# Replacements in an antibody Fv directed at MazF

Target, the MazF toxin from the Bacteroidota/Chlorobiota group: MKSGNIVLIPLPQSDSTIKRRPALLLKQMPPFNDWLLCGISTQIQQKVDGFDRLLESDANYFPQTGLQRTSLIRLGFLAVVPKIQIIGSIGEIPDELLKELLQTLSDFIQPV

Starting antibody Fv: VH: QVQLKQSDAELVKPGASVKISCKASGYKTGLLDIHWVKQKPEQGLDWIGYIDMFSGVAKYNEKFKDKVTLTADKSSSTASMHLNSLTSEDSAVYFCKRYYYNPQYWGQGTTLTVSS VL: DILMTQSHKFMSTSVGDRVSITCKASQDVSSKLAWYQQKPGRSPKVLIYSATNRQTGVPDRFTGSGSGTDFTLTISNVQSEDLTDYFCQQDYSYPYTFGVGTKLELK

Co-folded model of the target and the binder:
Amino acid sequence: MKSGNIVLIPLPQSDSTIKRRPALLLKQMPPFNDWLLCGISTQIQQKVDGFDRLLESDANYFPQTGLQRTSLIRLGFLAVVPKIQIIGSIGEIPDELLKELLQTLSDFIQPV
Amino acid sequence: QVQLKQSDAELVKPGASVKISCKASGYKTGLLDIHWVKQKPEQGLDWIGYIDMFSGVAKYNEKFKDKVTLTADKSSSTASMHLNSLTSEDSAVYFCKRYYYNPQYWGQGTTLTVSS
Amino acid sequence: DILMTQSHKFMSTSVGDRVSITCKASQDVSSKLAWYQQKPGRSPKVLIYSATNRQTGVPDRFTGSGSGTDFTLTISNVQSEDLTDYFCQQDYSYPYTFGVGTKLELK
Repeated sequence: MKSGNIVLIPLPQSDSTIKRRPALLLKQMPPFNDWLLCGISTQIQQKVDGFDRLLESDANYFPQTGLQRTSLIRLGFLAVVPKIQIIGSIGEIPDELLKELLQTLSDFIQPV
Repeated sequence: QVQLKQSDAELVKPGASVKISCKASGYKTGLLDIHWVKQKPEQGLDWIGYIDMFSGVAKYNEKFKDKVTLTADKSSSTASMHLNSLTSEDSAVYFCKRYYYNPQYWGQGTTLTVSS
Repeated sequence: DILMTQSHKFMSTSVGDRVSITCKASQDVSSKLAWYQQKPGRSPKVLIYSATNRQTGVPDRFTGSGSGTDFTLTISNVQSEDLTDYFCQQDYSYPYTFGVGTKLELK
């Protein structure tokens, strides 16, 4: 697993079932190399323009993502999880796109 | 430092096509979506659509899908809007914009005049 | 499409007054509402984003309030440079849509 991989993580549902949800691996965090990740959603109306990014199903890179439909990278929905909680990788985004997302998050976190 | 610079005003005849460009500068890396807006006097503002500068994928307001084609040139950081089959209804000021965070950037506007 | 309604095309005021400009969405847009100021011949300038957040560099006499369907831009202590056009925009769902604007004029 590396930064830019799209992985599945388990999320408990209200009916006590476990649903696997896609997430984007951003960076390993010190000191234990737990993964900083952000959620991926099909609720595209939640997009915050200038921050979140759509993974469009008709983009040339989309097949390498492992996603089934246009999806939204939610940069504001961050978590740090240990590797054992990651079920597996389904795909990846291009390295250039990952760099853009990390720059966006870095610019957002910087003091104004 | 961050700028969106648009191409100059255009005067064109009905039936022609035109390209309006929007060049981004002052960014470190990464181009976000570029949105396009039409402004007519007395009719207000219409959102045309956006283009993802990385993938070149565009989304359009249904109202404009047969009039407008959005393109991106990532290497020059330039988005372009192509308008076809011009009529007097296309006479307007067209803006490009990058959506908000630190801060919002609007281009200066490009005036299109379609002379009948 | 989500219709954005500004009920007054024109509002008269005096320097030093407090004025409130309203915007109503035809459906719930949560807090995804921006307010713009536009002077003649210029690009729009964002004043308020996400319904209540003042953009950097905007004077604190400009205040946004509301959520859901009903939104207000309030200008306290109106200055002469504030006598121009104001409009709202929803960025909740495509196509994004704008109010037709309210012109603030000298009484």

Heavy- and light-chain residues carry the prefixes H: and L: and are numbered sequentially along each chain; residues without a prefix belong to the target. Nothing was tested at the bench, so all structures and effects on binding are a model's predictions.

The site combined a charged stretch, including Lys47, Asp49, Arg53 and Glu56, with a more hydrophobic patch around Tyr61, Pro94 and Leu97. At the start, H:Asp33, H:Asp52 and H:Lys59 formed salt bridges with Lys47, Arg53 and Glu56, respectively, while H:Phe54 lay on the patch. Each design was made from the parent sequence, meaning the best one so far, and compared with it.

## Design 1

Methionine in place of H:Tyr99, in CDR-H3, was predicted to be harmless but no help, and was not kept. Both side chains rested against Asp49, which suggested that this contact needed neither the ring nor its hydroxyl.

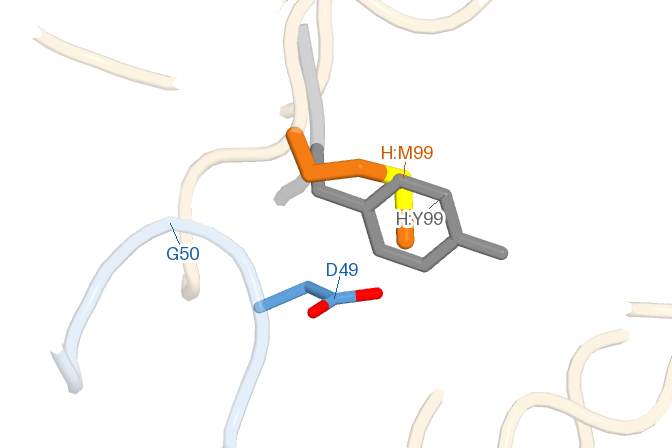
Methionine in place of H:Tyr99 near Asp49 and Gly50, with the old side chain gray, the new one orange and target residues blue. These views use one predicted model apiece and draw its polar contacts as dashes; some don't hold up in repeat predictions, and the text doesn't count them.

## Design 2

Threonine in place of H:Leu31 and phenylalanine in place of H:Leu32, both in CDR-H1, were expected to help, and entered the parent sequence. Threonine kept the backbone hydrogen bond to Arg53 and added contact with Glu100. Where H:Leu32 had only grazed Arg53, phenylalanine settled against Gly50 and Thr104, small residues that plausibly left room for a flat ring. Elsewhere, H:Tyr100 gained a hydrogen bond to Asp107 and L:Tyr92 met Gln45. Neither replacement could be credited alone.

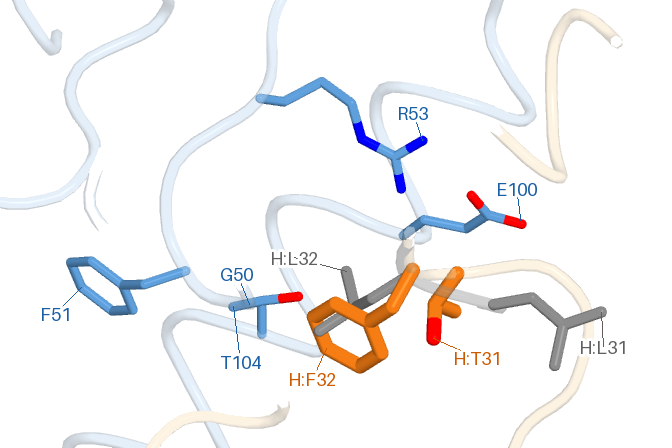
Threonine in place of H:Leu31 and phenylalanine in place of H:Leu32, with Gly50, Arg53, Glu100 and Thr104.

## Design 3

With leucine in place of H:Phe54, in CDR-H2, the design was expected to be a weaker binder and was dropped. Leucine still reached Tyr61, Pro94 and Glu96 but missed Leu97, so the larger ring probably filled this patch better. CDR-H1 contacts also shifted: H:Asp33 gained a salt bridge to Arg53, while H:Lys28 lost one to Asp107.

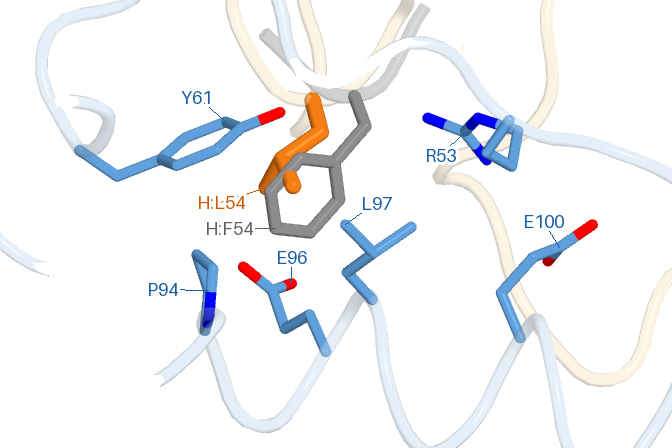
Leucine in place of H:Phe54, with Tyr61, Pro94, Glu96 and Leu97.

## Design 4

Lysine in place of H:Tyr50, in CDR-H2, was predicted to make little difference, and the parent sequence stood. A hydrogen bond to Glu56 became a salt bridge, but the new positive charge also sat near Lys47. Attraction and repulsion may have cancelled.

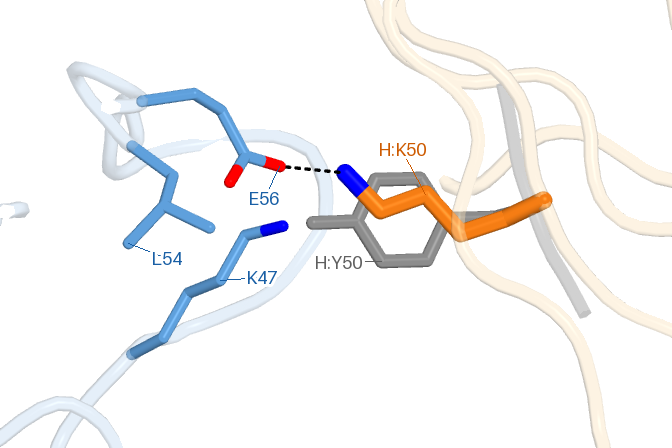
Lysine in place of H:Tyr50, with Lys47, Leu54 and Glu56.

## Design 5

Histidine in place of H:Lys28 (CDR-H1) and aspartate in place of L:Tyr94 (CDR-L3) were expected to hurt, and were discarded. Histidine stayed against Gln103 but traded the Asp107 salt bridge for a hydrogen bond. Aspartate gave up tyrosine's faint contacts with Lys47 and Leu54, and nearby L:Tyr96 lost its hydrogen bond to Asp49. New bonds from H:Tyr27 to Gln103 and Asp107 apparently did not compensate.

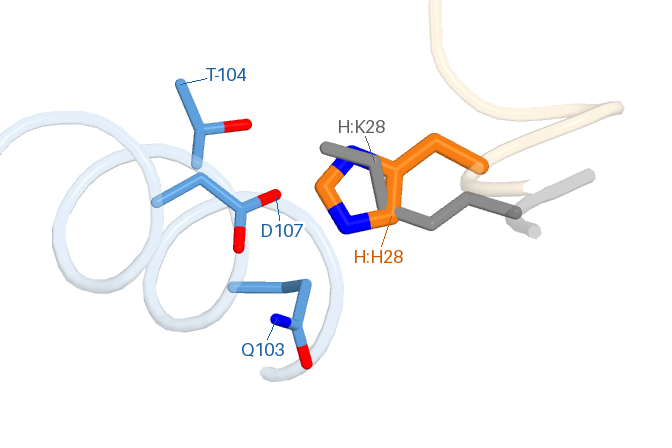
Histidine in place of H:Lys28, with Gln103, Thr104 and Asp107.

## Design 6

Serine in place of H:Phe32, with isoleucine in place of H:Asp52 in CDR-H2, was predicted to be very harmful, and neither was kept. The small serine left Gly50 and Thr104 and only brushed Arg53. Isoleucine leaned on Glu56 but had no charge to pair with Arg53. The H:Thr31 backbone bond to Arg53 and the H:Lys28 salt bridge also disappeared, suggesting a wider loosening of CDR-H1.

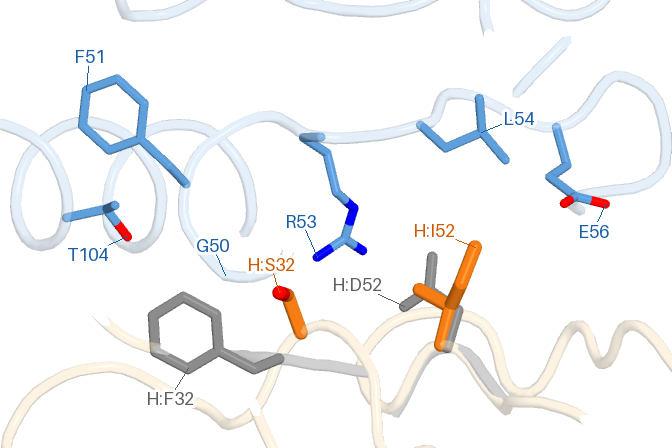
Serine in place of H:Phe32 and isoleucine in place of H:Asp52, with Gly50, Arg53, Glu56 and Thr104.

## Design 7

The design with tyrosine in place of H:Phe32 and glutamine in place of H:Ser55 (CDR-H2) was expected to be a much weaker binder and was set aside. Tyrosine lost the packing against Gly50 and Thr104, perhaps because its hydroxyl did not fit. Glutamine lay against Tyr61 and hydrogen-bonded to it, where serine had hardly reached, but H:Val57 came away from Asp58 and Ala59. Either replacement could have been responsible.

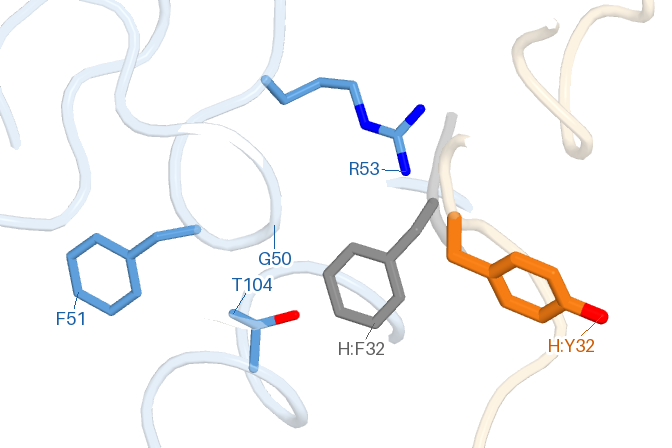
Tyrosine in place of H:Phe32, with Gly50, Phe51, Arg53 and Thr104.

## Design 8

In CDR-H3, glutamate in place of H:Tyr100 and tryptophan in place of H:Tyr101 were predicted to be neutral, leaving the parent sequence unchanged. Glutamate lost the hydrogen bond to Asp107 and only skimmed Asp49 and Gly50. Tryptophan kept contact with Phe108 and exchanged Val48 for Phe51. Either both changes mattered little, or the aromatic packing offset the lost bond.

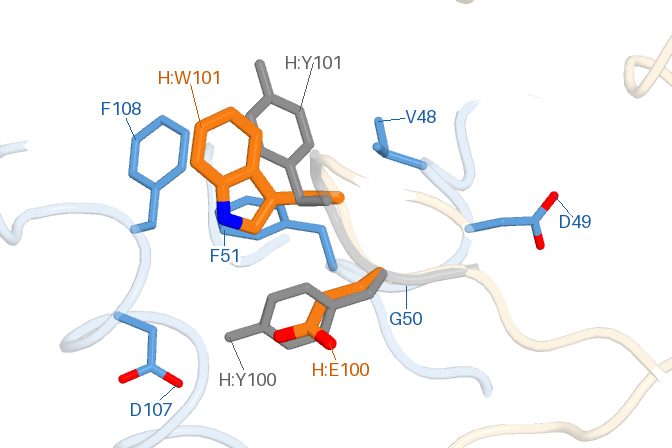
Glutamate in place of H:Tyr100 and tryptophan in place of H:Tyr101, with Val48, Phe51, Asp107 and Phe108.

## Design 9

Isoleucine in place of H:Tyr50 was expected to hurt, so tyrosine stayed. The nonpolar side chain could not hydrogen-bond to Glu56 and scarcely met Lys47, while H:Phe32 lost contact with Gly50. Since lysine had been tolerated here, the position seemed to need a polar group that could reach Glu56.

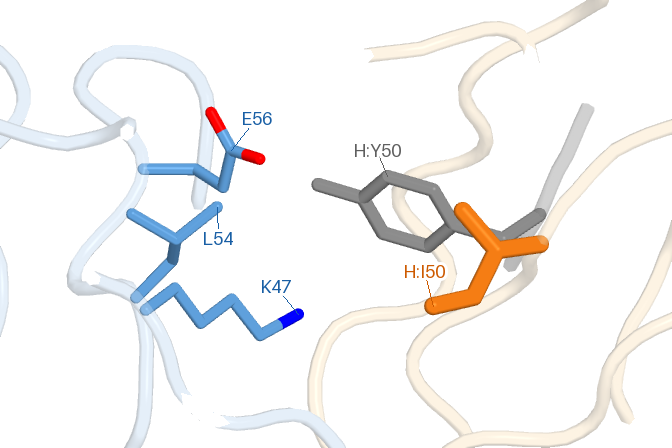
Isoleucine in place of H:Tyr50, with Lys47, Leu54 and Glu56.

## Design 10

Phenylalanine in place of H:Thr31 was predicted to be harmful and was not retained. The backbone bond to Arg53 and the packing against Glu100 gave way to a backbone bond to Glu100. A bulky ring between these charged residues may have displaced the loop.

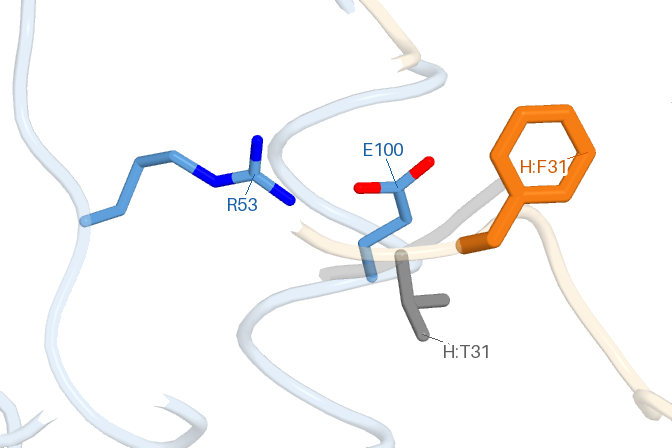
Phenylalanine in place of H:Thr31, with Arg53 and Glu100.

## Design 11

With threonine in place of H:Gly30 (CDR-H1) and glycine in place of L:Ser30 (CDR-L1), the design was expected to be a stronger binder and became the parent sequence. H:Gly30 had made only glancing contact with Glu100, whereas threonine hydrogen-bonded to it through both backbone and hydroxyl, a good donor for a carboxylate. H:Lys59 also gained a salt bridge to Asp58. The light-chain position had no stable contact before or after, making threonine the likelier contributor, although it was not tried alone.

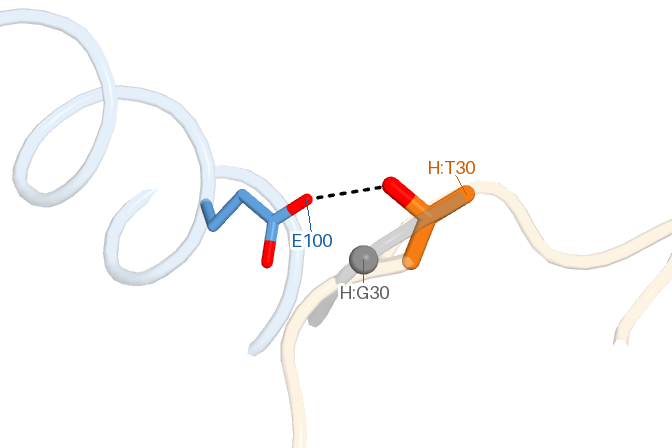
Threonine in place of H:Gly30, with Glu100.

## Design 12

Histidine in place of H:Asp52 and arginine in place of H:Lys59, both in CDR-H2, were expected to hurt badly and were rejected. Histidine pressed against Arg53, which the aspartate by then only grazed, and arginine lost the Asp58 salt bridge without finding another partner. Although H:Asp33 gained a bridge to Arg53, H:Thr31 lost its hydrogen bonds to that residue, and H:Thr30 lost its backbone bond to Glu100. Crowding around Arg53 was one possible cause.

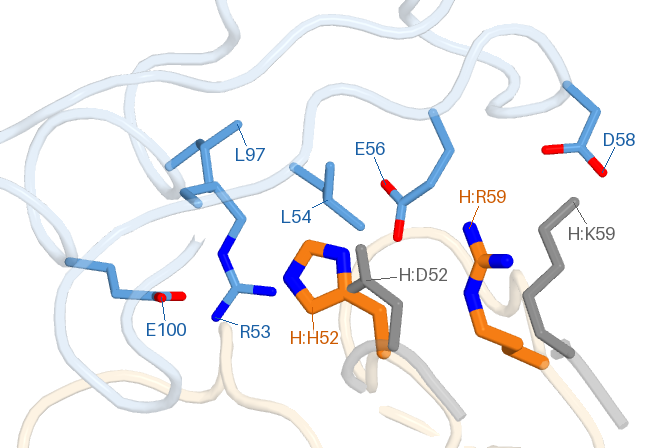
Histidine in place of H:Asp52 and arginine in place of H:Lys59, with Arg53, Glu56, Asp58 and Glu100.

## Design 13

Histidines in place of H:Lys59 and L:Asp91 (CDR-L3) were predicted to be harmless, without a gain to carry forward. H:His59 exchanged the Asp58 salt bridge for packing and a hydrogen bond with Glu56. L:His91 made no lasting contact but removed a negative charge near Asp49, while a similar repulsion appeared between H:Asp52 and Glu56. These trades seemed to balance.

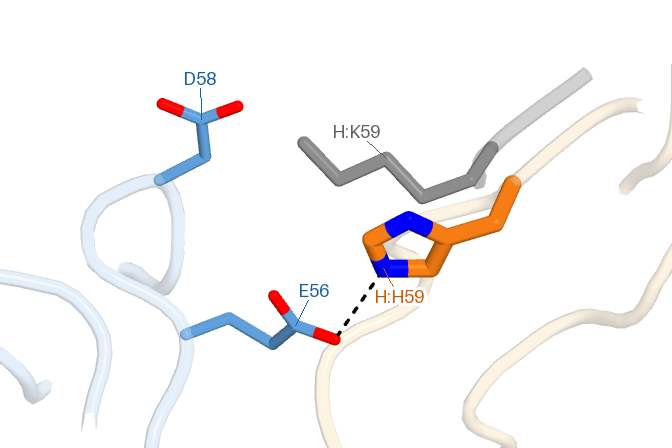
Histidine in place of H:Lys59, with Glu56 and Asp58.

## Design 14

Lysine in place of H:Pro103, in CDR-H3, was predicted to be helpful and joined the parent sequence. Neither residue held a stable contact with the target, so the contacts did not explain the result. Removing proline's backbone constraint might have let the loop settle differently.

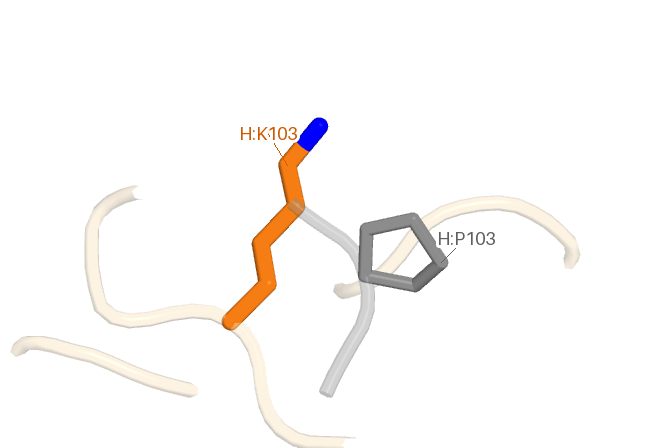
Lysine in place of H:Pro103, with the old binder laid onto the new pose and no target residue close enough to draw.

## Design 15

Glutamate in place of H:Lys28 and arginine in place of H:Lys59 were expected neither to help nor to hurt, and were not adopted. Glutamate lost contact with Gln103 and Asp107, while arginine bridged to Glu56 instead of Asp58. H:Thr30 exchanged its backbone bond for packing against Glu100 and Gln103. At least in this combination, the Asp107 salt bridge appeared dispensable.

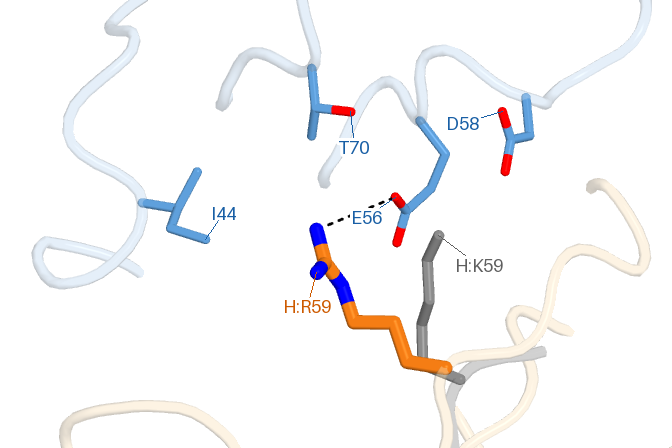
Arginine in place of H:Lys59, with Glu56 and Asp58.

## Design 16

Isoleucine in place of H:Thr31 and phenylalanine in place of L:Tyr92 (CDR-L3) gave a design expected to be a weaker binder, so the parent sequence stood. Phenylalanine preserved the contact with Gln45. Isoleucine, branched like threonine but without a hydroxyl, lay against Arg53 and Glu100 yet kept only the backbone bond to Arg53. Threonine had by then bonded to both through backbone and side chain, so lost polar contacts were a plausible cause.

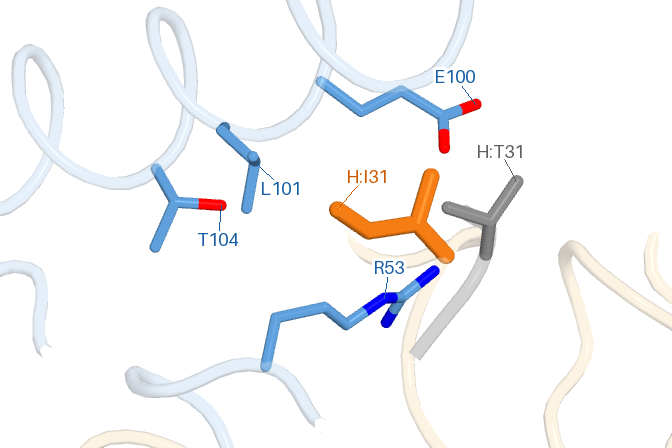
Isoleucine in place of H:Thr31, with Arg53, Glu100, Leu101 and Thr104.

## Design 17

Tyrosine in place of H:Thr31 and aspartate in place of L:Tyr92 were predicted to be harmful and were left out. Tyrosine kept the backbone bonds and reached Glu96, but lacked threonine's side-chain bonds to Arg53 and Glu100. Aspartate hardly met Gln45. H:Phe32 also lost contact with Phe51 and Arg53, and H:Lys59 with Asp58, so the cost could not be assigned to one position.

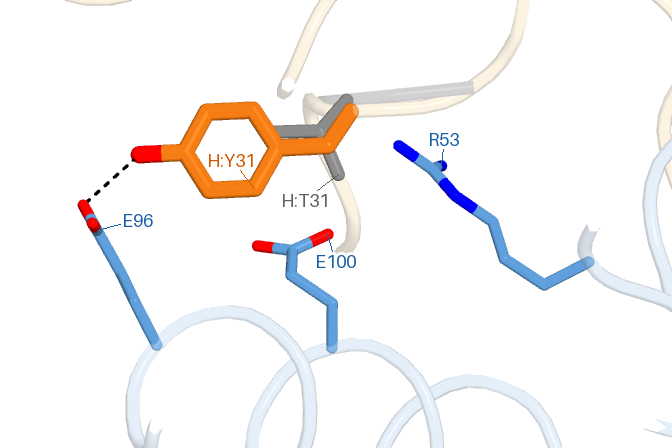
Tyrosine in place of H:Thr31, with Arg53, Glu96 and Glu100.

## Design 18

Serine in place of H:Val57 (CDR-H2) and valine in place of H:Tyr99 were expected to hurt severely, and neither was kept. Serine stayed against Glu56 but swapped packing against Asp58 and Ala59 for a hydrogen bond to Asp58. H:Val99 still touched Asp49. H:Phe54 lost Leu97 and H:Lys59 lost its salt bridge, suggesting a less well seated CDR-H2, though the smaller residue in CDR-H3 may also have contributed.

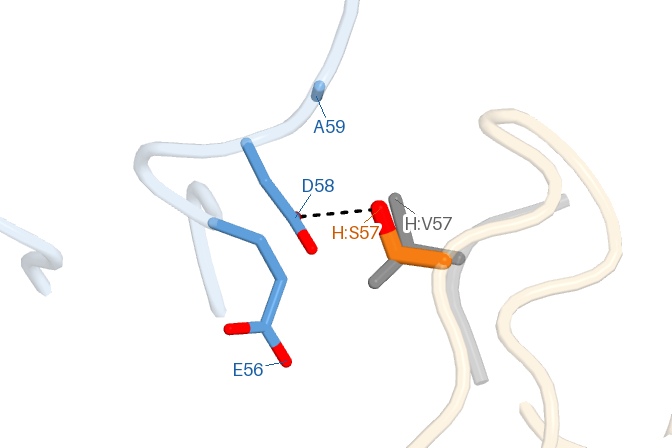
Serine in place of H:Val57, with Glu56, Asp58 and Ala59.

## The final sequence and what the predictions favored

Design 14 was the best overall: VH: QVQLKQSDAELVKPGASVKISCKASGYKTTTFDIHWVKQKPEQGLDWIGYIDMFSGVAKYNEKFKDKVTLTADKSSSTASMHLNSLTSEDSAVYFCKRYYYNKQYWGQGTTLTVSS VL: DILMTQSHKFMSTSVGDRVSITCKASQDVGSKLAWYQQKPGRSPKVLIYSATNRQTGVPDRFTGSGSGTDFTLTISNVQSEDLTDYFCQQDYSYPYTFGVGTKLELK

It carried threonines in place of H:Gly30 and H:Leu31, phenylalanine in place of H:Leu32, lysine in place of H:Pro103 and glycine in place of L:Ser30. It was expected to be a far stronger binder than the start, and its interface was modelled with confidence.

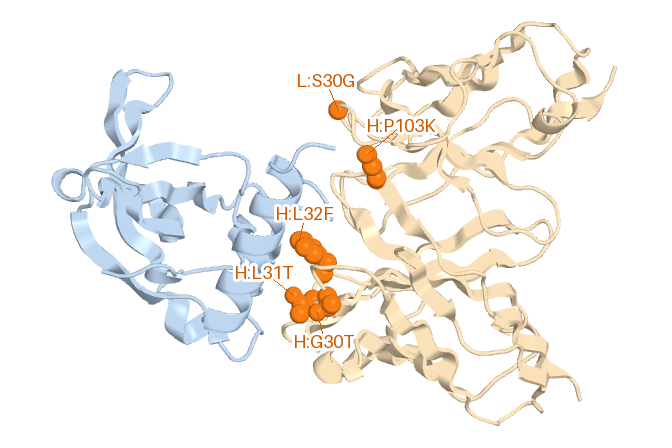
The whole final complex, with the target pale blue, the binder pale orange and side chains that differ from the start as orange spheres.

The predictions favored an interface carried mainly by CDR-H1 and CDR-H2. In CDR-H1, that meant small polar residues, with H:Thr30 bonding to Glu100 and H:Thr31 to both Arg53 and Glu100, followed by the plain ring of H:Phe32 against Gly50, Phe51, Arg53 and Thr104. In CDR-H2, it meant a donor for Glu56 at H:50, an aromatic ring reaching Leu97 at H:54 and, on the evidence of paired replacements only, aspartate at H:52 and valine at H:57. Lysine was preferred to proline at H:103 for no evident contact reason, and H:59 and H:99 to H:101 tolerated some variation.

The predictions argued against large or nonpolar residues at H:31, isoleucine at H:50 and leucine at H:54. Designs with serine or tyrosine at H:32 also fared poorly, though each carried a second replacement. Overall, they favored adding contacts without disturbing the hydrogen bonds around Arg53 and Glu100 or the packing beside them.